An antibody Fv against a bacterial ferredoxin-type domain

The starting design was an antibody Fv that sat across both ends of its target, a 4Fe-4S ferredoxin-type domain-containing protein from a Deltaproteobacteria bacterium. All structures and effects on binding here are a prediction model's estimates, and none was measured.

Target: MLRKEILIFSERCCGCLLCELICSATNRNAFSPEEAFISVRPDPRGAYFTVQRKEGCKGCGRCVEACPTGALVFEEAA

Starting design: VH: EVQLVESGGGLVRPGRSLRLSCTVSGFTFSNYSMSWVRQAPGKGLEWISFIRTKKKGGTKEYAASVKGRFTISRDDSKNIAYLQMNSLKTEDTAVYYCTREEKRKSWKYPYYIMDVWGQGTTVTVSS VL: DIQMTQSPSSLSASVGDRVTITCRTSQDILRFLAWYQQKPGKAPKLLIFDASRLETGVPSRFSGSGSGTVFTLTISSLQPEDFAAYYCQQDLYWPPTFGQGTRLEIK

Folding the sequences together gives this model.
Amino acid sequence: MLRKEILIFSERCCGCLLCELICSATNRNAFSPEEAFISVRPDPRGAYFTVQRKEGCKGCGRCVEACPTGALVFEEAA
Amino acid sequence: EVQLVESGGGLVRPGRSLRLSCTVSGFTFSNYSMSWVRQAPGKGLEWISFIRTKKKGGTKEYAASVKGRFTISRDDSKNIAYLQMNSLKTEDTAVYYCTREEKRKSWKYPYYIMDVWGQGTTVTVSS
Amino acid sequence: DIQMTQSPSSLSASVGDRVTITCRTSQDILRFLAWYQQKPGKAPKLLIFDASRLETGVPSRFSGSGSGTVFTLTISSLQPEDFAAYYCQQDLYWPPTFGQGTRLEIK
């Protein structure tokens, strides 16, 4: 029930994985990127990354806060 | 000069209806979301309703305490926001403020702030 | 709903004093917190948004800090016009919620 929506602009992602680390630390009590509710993978068709939110993400926004490039942002929910 | 002026308050009996108006001036009303916030005598602030700009879909939100009884609306051509209050209860007794919600944006975050408030209109629901 | 708990609920202080008001939230709200001032019989007035950013026209003696679940409003040197009620408010979740208020009175 957020007033804001997490938007993903994968073309801005630098591949640093801070979002995965902070998400797993915050929501799983572990520094385990594979257990995060967000994933970053190299895009096989381009020289950039694919960023996706997984099932179970409650939209806490720590990944938005940690992201240095603006690949993850909050916007007004539609 | 930016102004919000509420009107339509009064004394009503429980179960009756009342319509509040918020007349705005000094800004382009159609560009702003609006909220109603109330304050019971001697109590704190309670947000009760929100209406988004028509450009962004005109969506409405309500506090659980008023949902199903109150209806927010807006007429952008008249620069008026409305709050229709049906099935009024004694616990609805309060000063009702309309407020402008301004979206401010950093590069990652929108902020919704209630930057301008009216002076309020008093609604008393009493048997 | 996000519970917003202010401490203290009321406070007496003298002109020139440094005052700190705390707002605690029941969930992480990042930095989406605003502070409002309300004088008796008047509408609330926005002081601070984004936890620490002063609204235009607000004196620099007001400051805000915090993130996550604990936030503070500080008045560095209290002036006679600062005696009022103060409310914190979160805007991350529906419904927006306010703290119960802190009444700041002259000693």

Binder residues are marked HC (heavy chain) or LC (light chain) and numbered sequentially along each chain, not by an antibody scheme. Unmarked residues are the target's. CDR-H3 lay along the strand carrying Val73, Phe74 and Glu75, with CDR-H2 beside Glu76 and Ala77. CDR-L3 held Met1 through Lys4, while CDR-L1 reached Phe74 and the helix bearing Arg62. Each mutant was made from, and compared with, the incumbent, the best design up to that point.

The swap HC p.Lys108Leu, in CDR-H3, was predicted to impair binding. The lysine had hydrogen-bonded to the backbone of Val64, Glu65 and Cys67, packed against Val73 and paired its main chain with Phe74. The mutant could not be placed reliably. Carbonyls exposed at a helix end suit a positive amine, which leucine presumably could not replace.

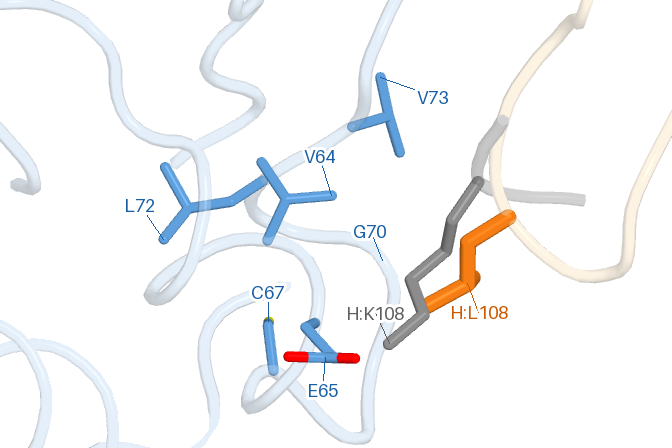
HC p.Lys108Leu near Val64, Glu65, Cys67 and Val73, with the old side chain gray, the new one orange and target residues blue. Dashes in these pictures mark polar contacts in a single prediction; the text counts only contacts that most of the models share.

With LC p.Phe32Leu and LC p.Pro96Glu together, computed binding went down. The phenylalanine in CDR-L1 had rested on Lys4 and Phe74, and the proline in CDR-L3 on Arg3. Glutamate might have paired with that arginine, but no dependable pose emerged, and neither swap could be blamed alone.

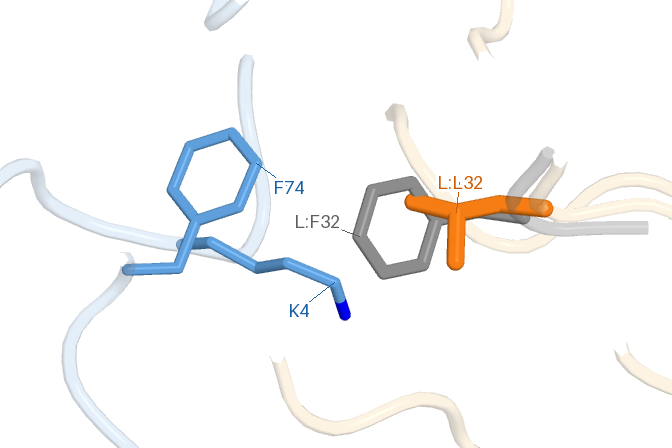
LC p.Phe32Leu beside Lys4 and Phe74.

The CDR-L3 pair LC p.Leu92Ile and LC p.Trp94Asp was predicted to impair binding. The original residues had packed on Leu2 and Arg3, respectively, and formed main-chain hydrogen bonds with Arg3 and Met1. The mutant's placement was uncertain. Either earlier branching or the loss of a broad ring could have unsettled this backbone pairing.

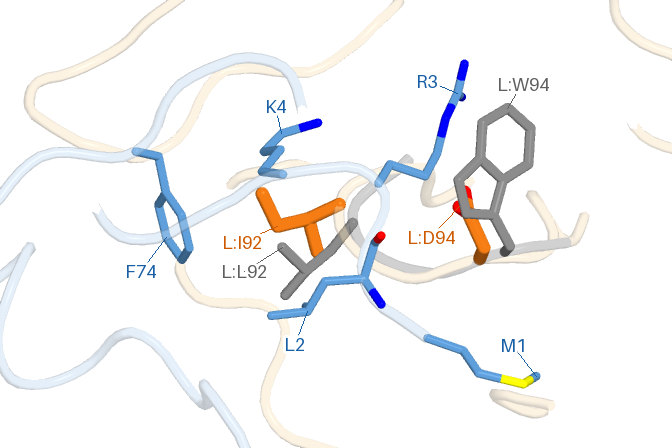
LC p.Leu92Ile and LC p.Trp94Asp laid onto the earlier pose, near Met1, Leu2, Arg3 and Lys4.

HC p.Lys105Tyr left computed binding about the same. A salt bridge from CDR-H3 to Glu75 became a hydrogen bond, while HC Lys108 gained packing on Val64 and HC Pro110 a backbone hydrogen bond to Lys4. A neutral donor apparently served Glu75 adequately, but the incumbent stayed.

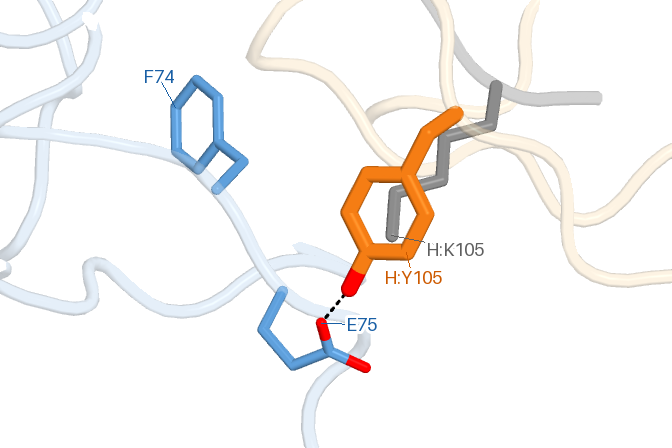
HC p.Lys105Tyr beside Phe74 and Glu75.

Computed binding went down with LC p.Phe32Arg. The ring's packing on Lys4 and Phe74 gave way to an unresolved pose. Arginine would bring positive charge close to Lys4 and lacks an aromatic face for Phe74, either of which might explain the drop.

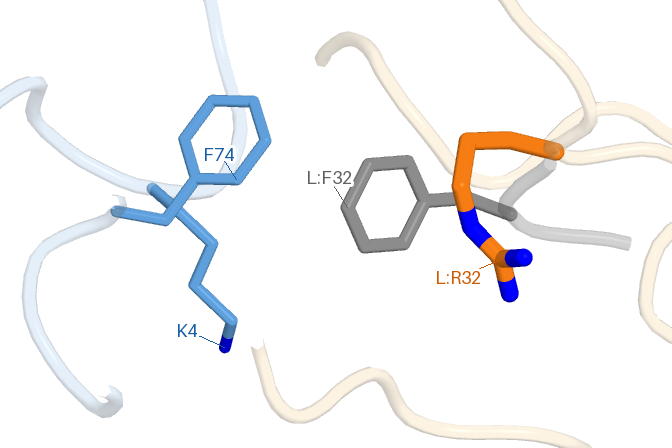
LC p.Phe32Arg beside Lys4 and Phe74.

LC p.Tyr93Asp, in CDR-L3, was predicted to impair binding. Tyrosine had covered Leu2, and the model found no convincing arrangement with aspartate. A short, charged side chain was probably a poor partner for that hydrophobic residue.

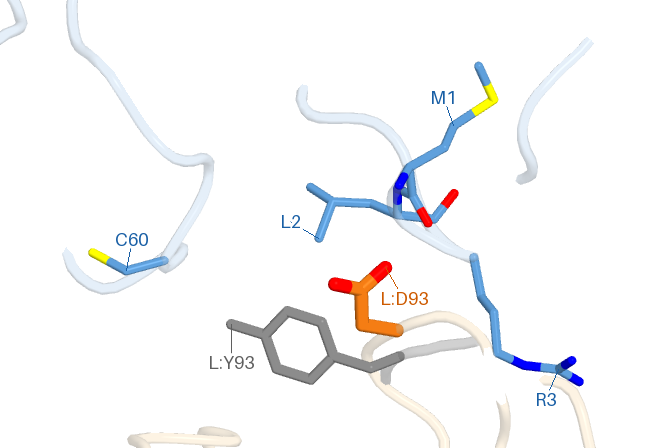
LC p.Tyr93Asp near Met1, Leu2, Arg3 and Cys60.

For HC p.Trp107Gly, computed binding went down. This CDR-H3 tryptophan had lain against Thr69 and Gly70 in a target loop, and the mutant had no trustworthy pose. Glycine removes the packing surface and frees the backbone, and both may have mattered.

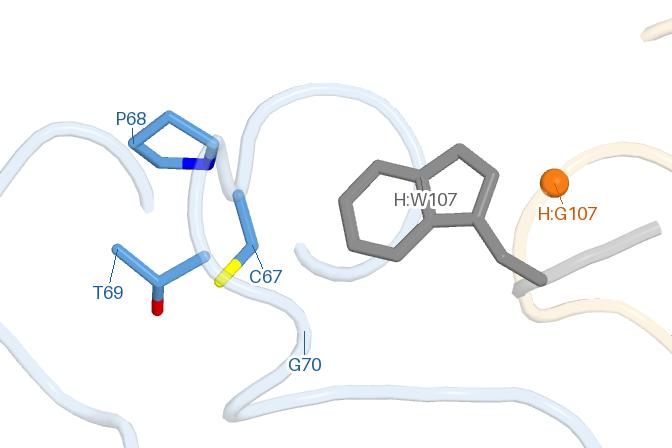
HC p.Trp107Gly laid onto the earlier pose, beside Cys67, Pro68, Thr69 and Gly70.

HC p.Lys103Leu, in CDR-H3, was predicted to improve binding. Salt bridges to Glu75 and Glu76 were replaced by packing on Glu76, and HC Lys108 gained contact with Gly70. The Val64 and Lys4 contacts seen with HC p.Lys105Tyr also appeared. Exposed salt bridges often contribute little because water competes for the charges, so covering the glutamate's carbon stem may have been worth more. This mutant became the incumbent.

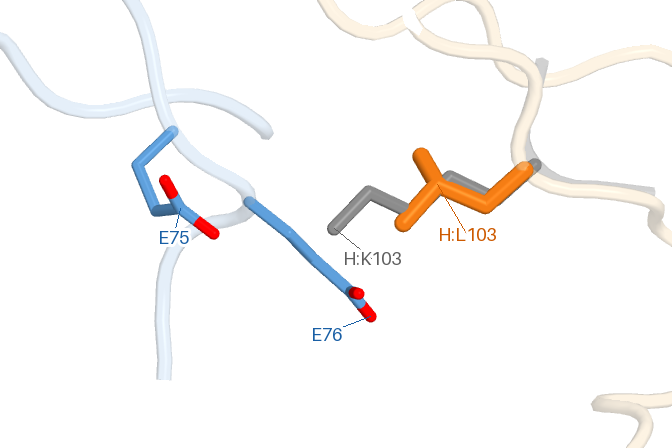
HC p.Lys103Leu beside Glu75 and Glu76.

Computed binding went up with LC p.Asp28His, in CDR-L1. Histidine packed against Arg62, where aspartate had formed a salt bridge. LC Leu30 gained Glu65, LC Leu92 gained Phe74 and HC Arg52 reached the Ala78 backbone, although HC Trp107 lost Pro68 and HC Lys108 lost Gly70. A ring can lie well against arginine, but the wider resettling may also have contributed. The swap joined HC Leu103 in the incumbent.

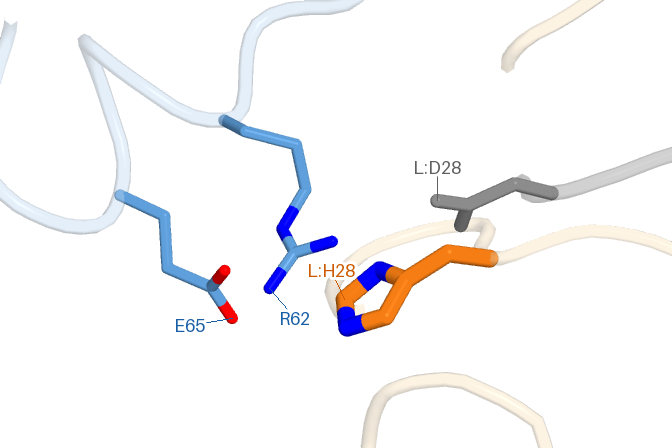
LC p.Asp28His near Arg62 and Glu65.

In CDR-H2, HC p.Arg52Ile was predicted to impair binding. Arginine had formed a salt bridge with Glu76 and hydrogen bonds to the Ala77 and Ala78 backbone, whereas isoleucine only grazed the alanines. HC Lys105 picked up a salt bridge to Glu76, apparently too little to replace a long donor holding the target's tail.

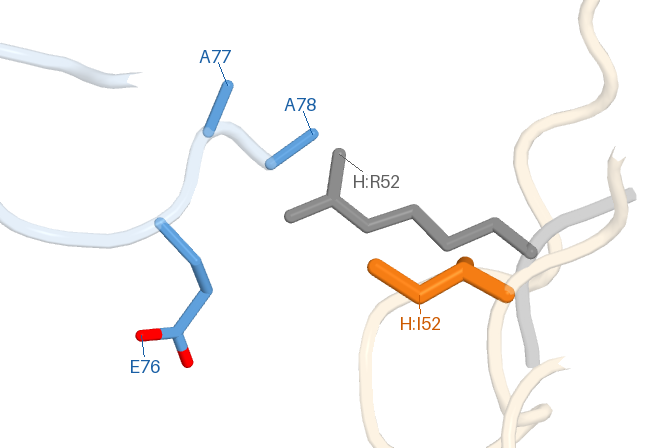
HC p.Arg52Ile beside Glu76, Ala77 and Ala78.

Combining HC p.Lys108Asn with HC p.Tyr112Trp sent computed binding sharply down. Asparagine kept no stable contact, giving up the lysine's hold on the helix end and strand. Tryptophan, also in CDR-H3, retained the tyrosine's packing on Arg3 but not on Lys4 or Glu76, and HC Trp107 came off Thr69 and Gly70. The earlier leucine result made the missing lysine a likely cause, though the two swaps were not separated.

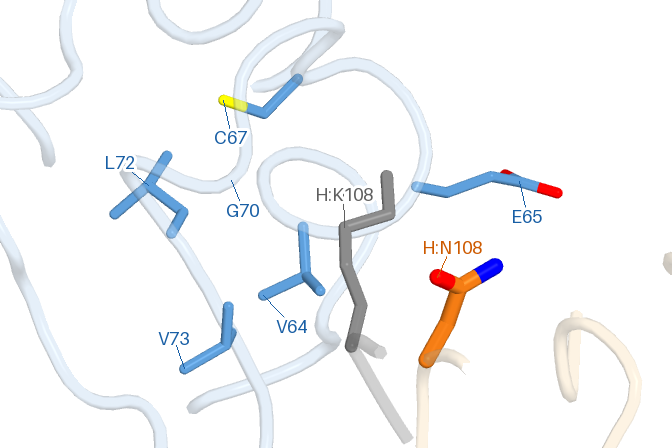
HC p.Lys108Asn near Val64, Glu65, Cys67 and Val73.

LC p.Asp91Ala, in CDR-L3, was predicted to impair binding severely. Aspartate had held Lys4 through a salt bridge and a backbone hydrogen bond, and with alanine the model could not settle on a pose. Lys4 lay among packed binder side chains, so it probably needed a countercharge more than an exposed residue would.

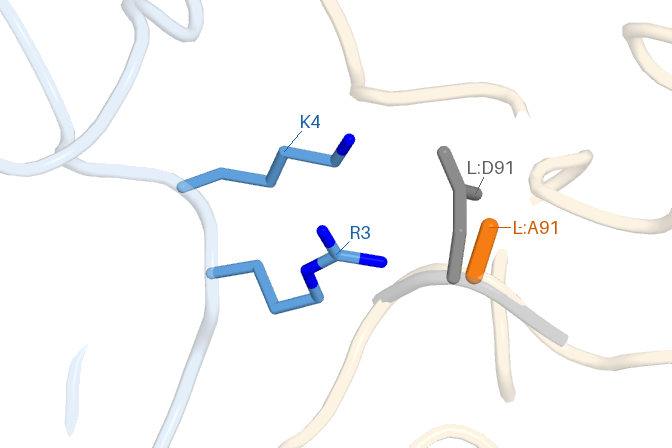
LC p.Asp91Ala laid onto the earlier pose, beside Arg3 and Lys4.

Computed binding went far down with HC p.Leu103Ala plus LC p.Leu30Tyr. The HC leucine had covered Glu76, and the one in CDR-L1 had fitted among Gly61, Arg62, Glu65 and Phe74. No reliable complex was obtained. Alanine may have been too small, tyrosine too bulky, or both.

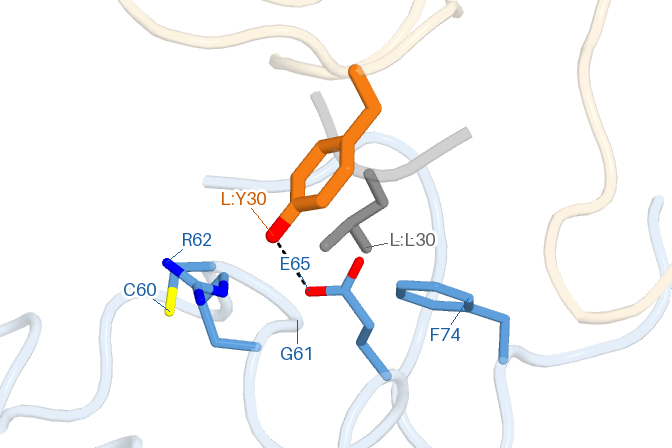
LC p.Leu30Tyr near Gly61, Arg62, Glu65 and Phe74.

The CDR-H3 swaps HC p.Pro110Ile and HC p.Tyr112Glu were together predicted to improve binding. Isoleucine kept the proline's backbone hydrogen bond to Lys4 and its packing on Phe74 and Glu75, adding packing on Lys4 and Glu76. Glutamate still lay against Arg3, left Glu76 and formed a salt bridge with Lys4. Fuller packing and a further countercharge plausibly outweighed losses elsewhere, including HC Lys56's salt bridge to Glu76 and HC Tyr109's contact with Val64. Both swaps entered the incumbent, with their separate contributions unknown.

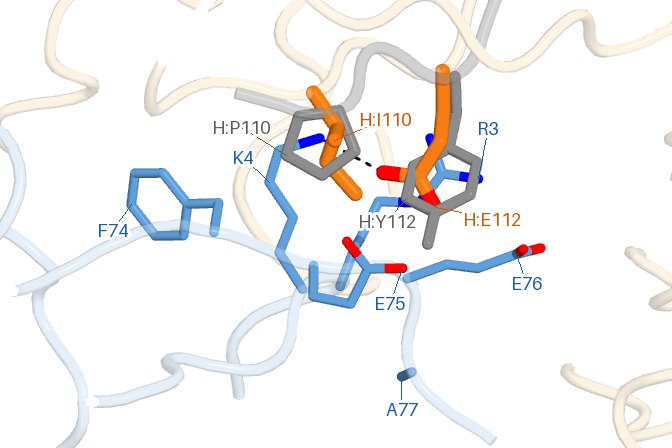
HC p.Pro110Ile and HC p.Tyr112Glu near Arg3, Lys4, Phe74, Glu75 and Glu76.

HC p.Leu103Pro with HC p.Ile110Pro was predicted to impair binding greatly. HC Pro103 touched Ala78 instead of Glu76, while HC Pro110 kept Phe74 and Glu76 but lost Lys4 and Glu75. HC Arg52 lost its salt bridge to Glu76, and HC Lys105 switched from Glu75 to Glu76. The prolines may have reshaped CDR-H3 and displaced the tail, though earlier incumbents had tolerated HC Pro110.

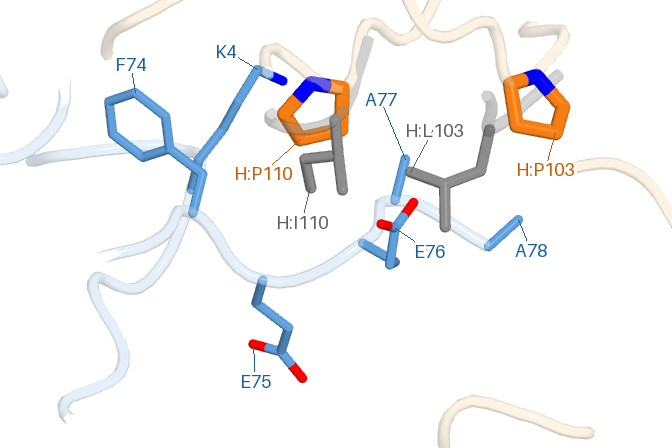
HC p.Leu103Pro and HC p.Ile110Pro near Lys4, Phe74, Glu75, Glu76 and Ala78.

With HC p.Leu103Ile, computed binding was essentially unchanged. Isoleucine packed on Glu76 as leucine had, suggesting that hydrophobic bulk mattered more there than exact branching. The incumbent kept its leucine.

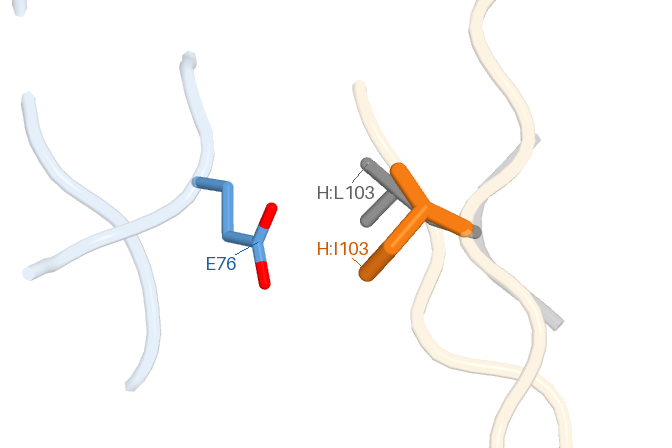
HC p.Leu103Ile beside Glu76.

The best design overall carried HC p.Lys103Leu, HC p.Pro110Ile, HC p.Tyr112Glu and LC p.Asp28His. Its predicted binding was far better than the starting design's, though the modelled interface was only moderately certain.

Final design: VH: EVQLVESGGGLVRPGRSLRLSCTVSGFTFSNYSMSWVRQAPGKGLEWISFIRTKKKGGTKEYAASVKGRFTISRDDSKNIAYLQMNSLKTEDTAVYYCTREELRKSWKYIYEIMDVWGQGTTVTVSS VL: DIQMTQSPSSLSASVGDRVTITCRTSQHILRFLAWYQQKPGKAPKLLIFDASRLETGVPSRFSGSGSGTVFTLTISSLQPEDFAAYYCQQDLYWPPTFGQGTRLEIK

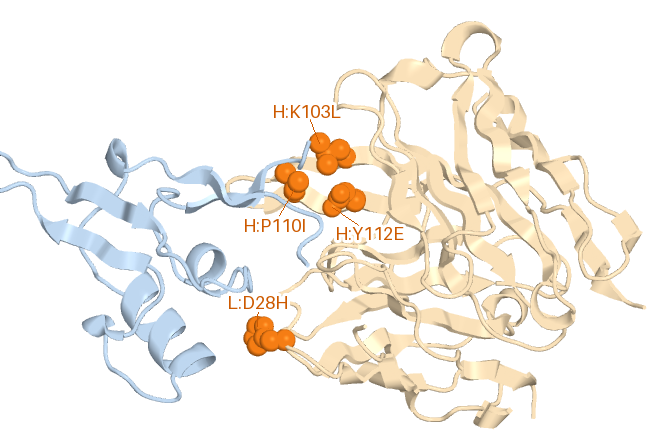
The whole final complex, with the target pale blue, the binder pale orange and side chains that differ from the start as orange spheres.

The predictions favored a binder that anchored both ends of the target and packed around Phe74. The polar anchors were LC Asp91 for Lys4, HC Lys108 for the backbone around Val64 to Cys67, and HC Arg52 for Glu76 and the tail. Aromatic side chains suited LC 32 against Lys4 and Phe74, LC 93 against Leu2, and HC 107 against the Thr69 loop. HC Ile110 and HC Glu112 were favored as a pair around Lys4.

At the edges, the predictions preferred packing to some salt bridges, with leucine or isoleucine at HC 103 and histidine at LC 28, while HC 105 accepted lysine or tyrosine. They argued against removing the charged anchors or exchanging the aromatic contacts for charges or glycine. On the weaker evidence of paired swaps, they also discouraged alanine or proline at HC 103, tyrosine at LC 30, and disturbing LC Leu92 and LC Trp94.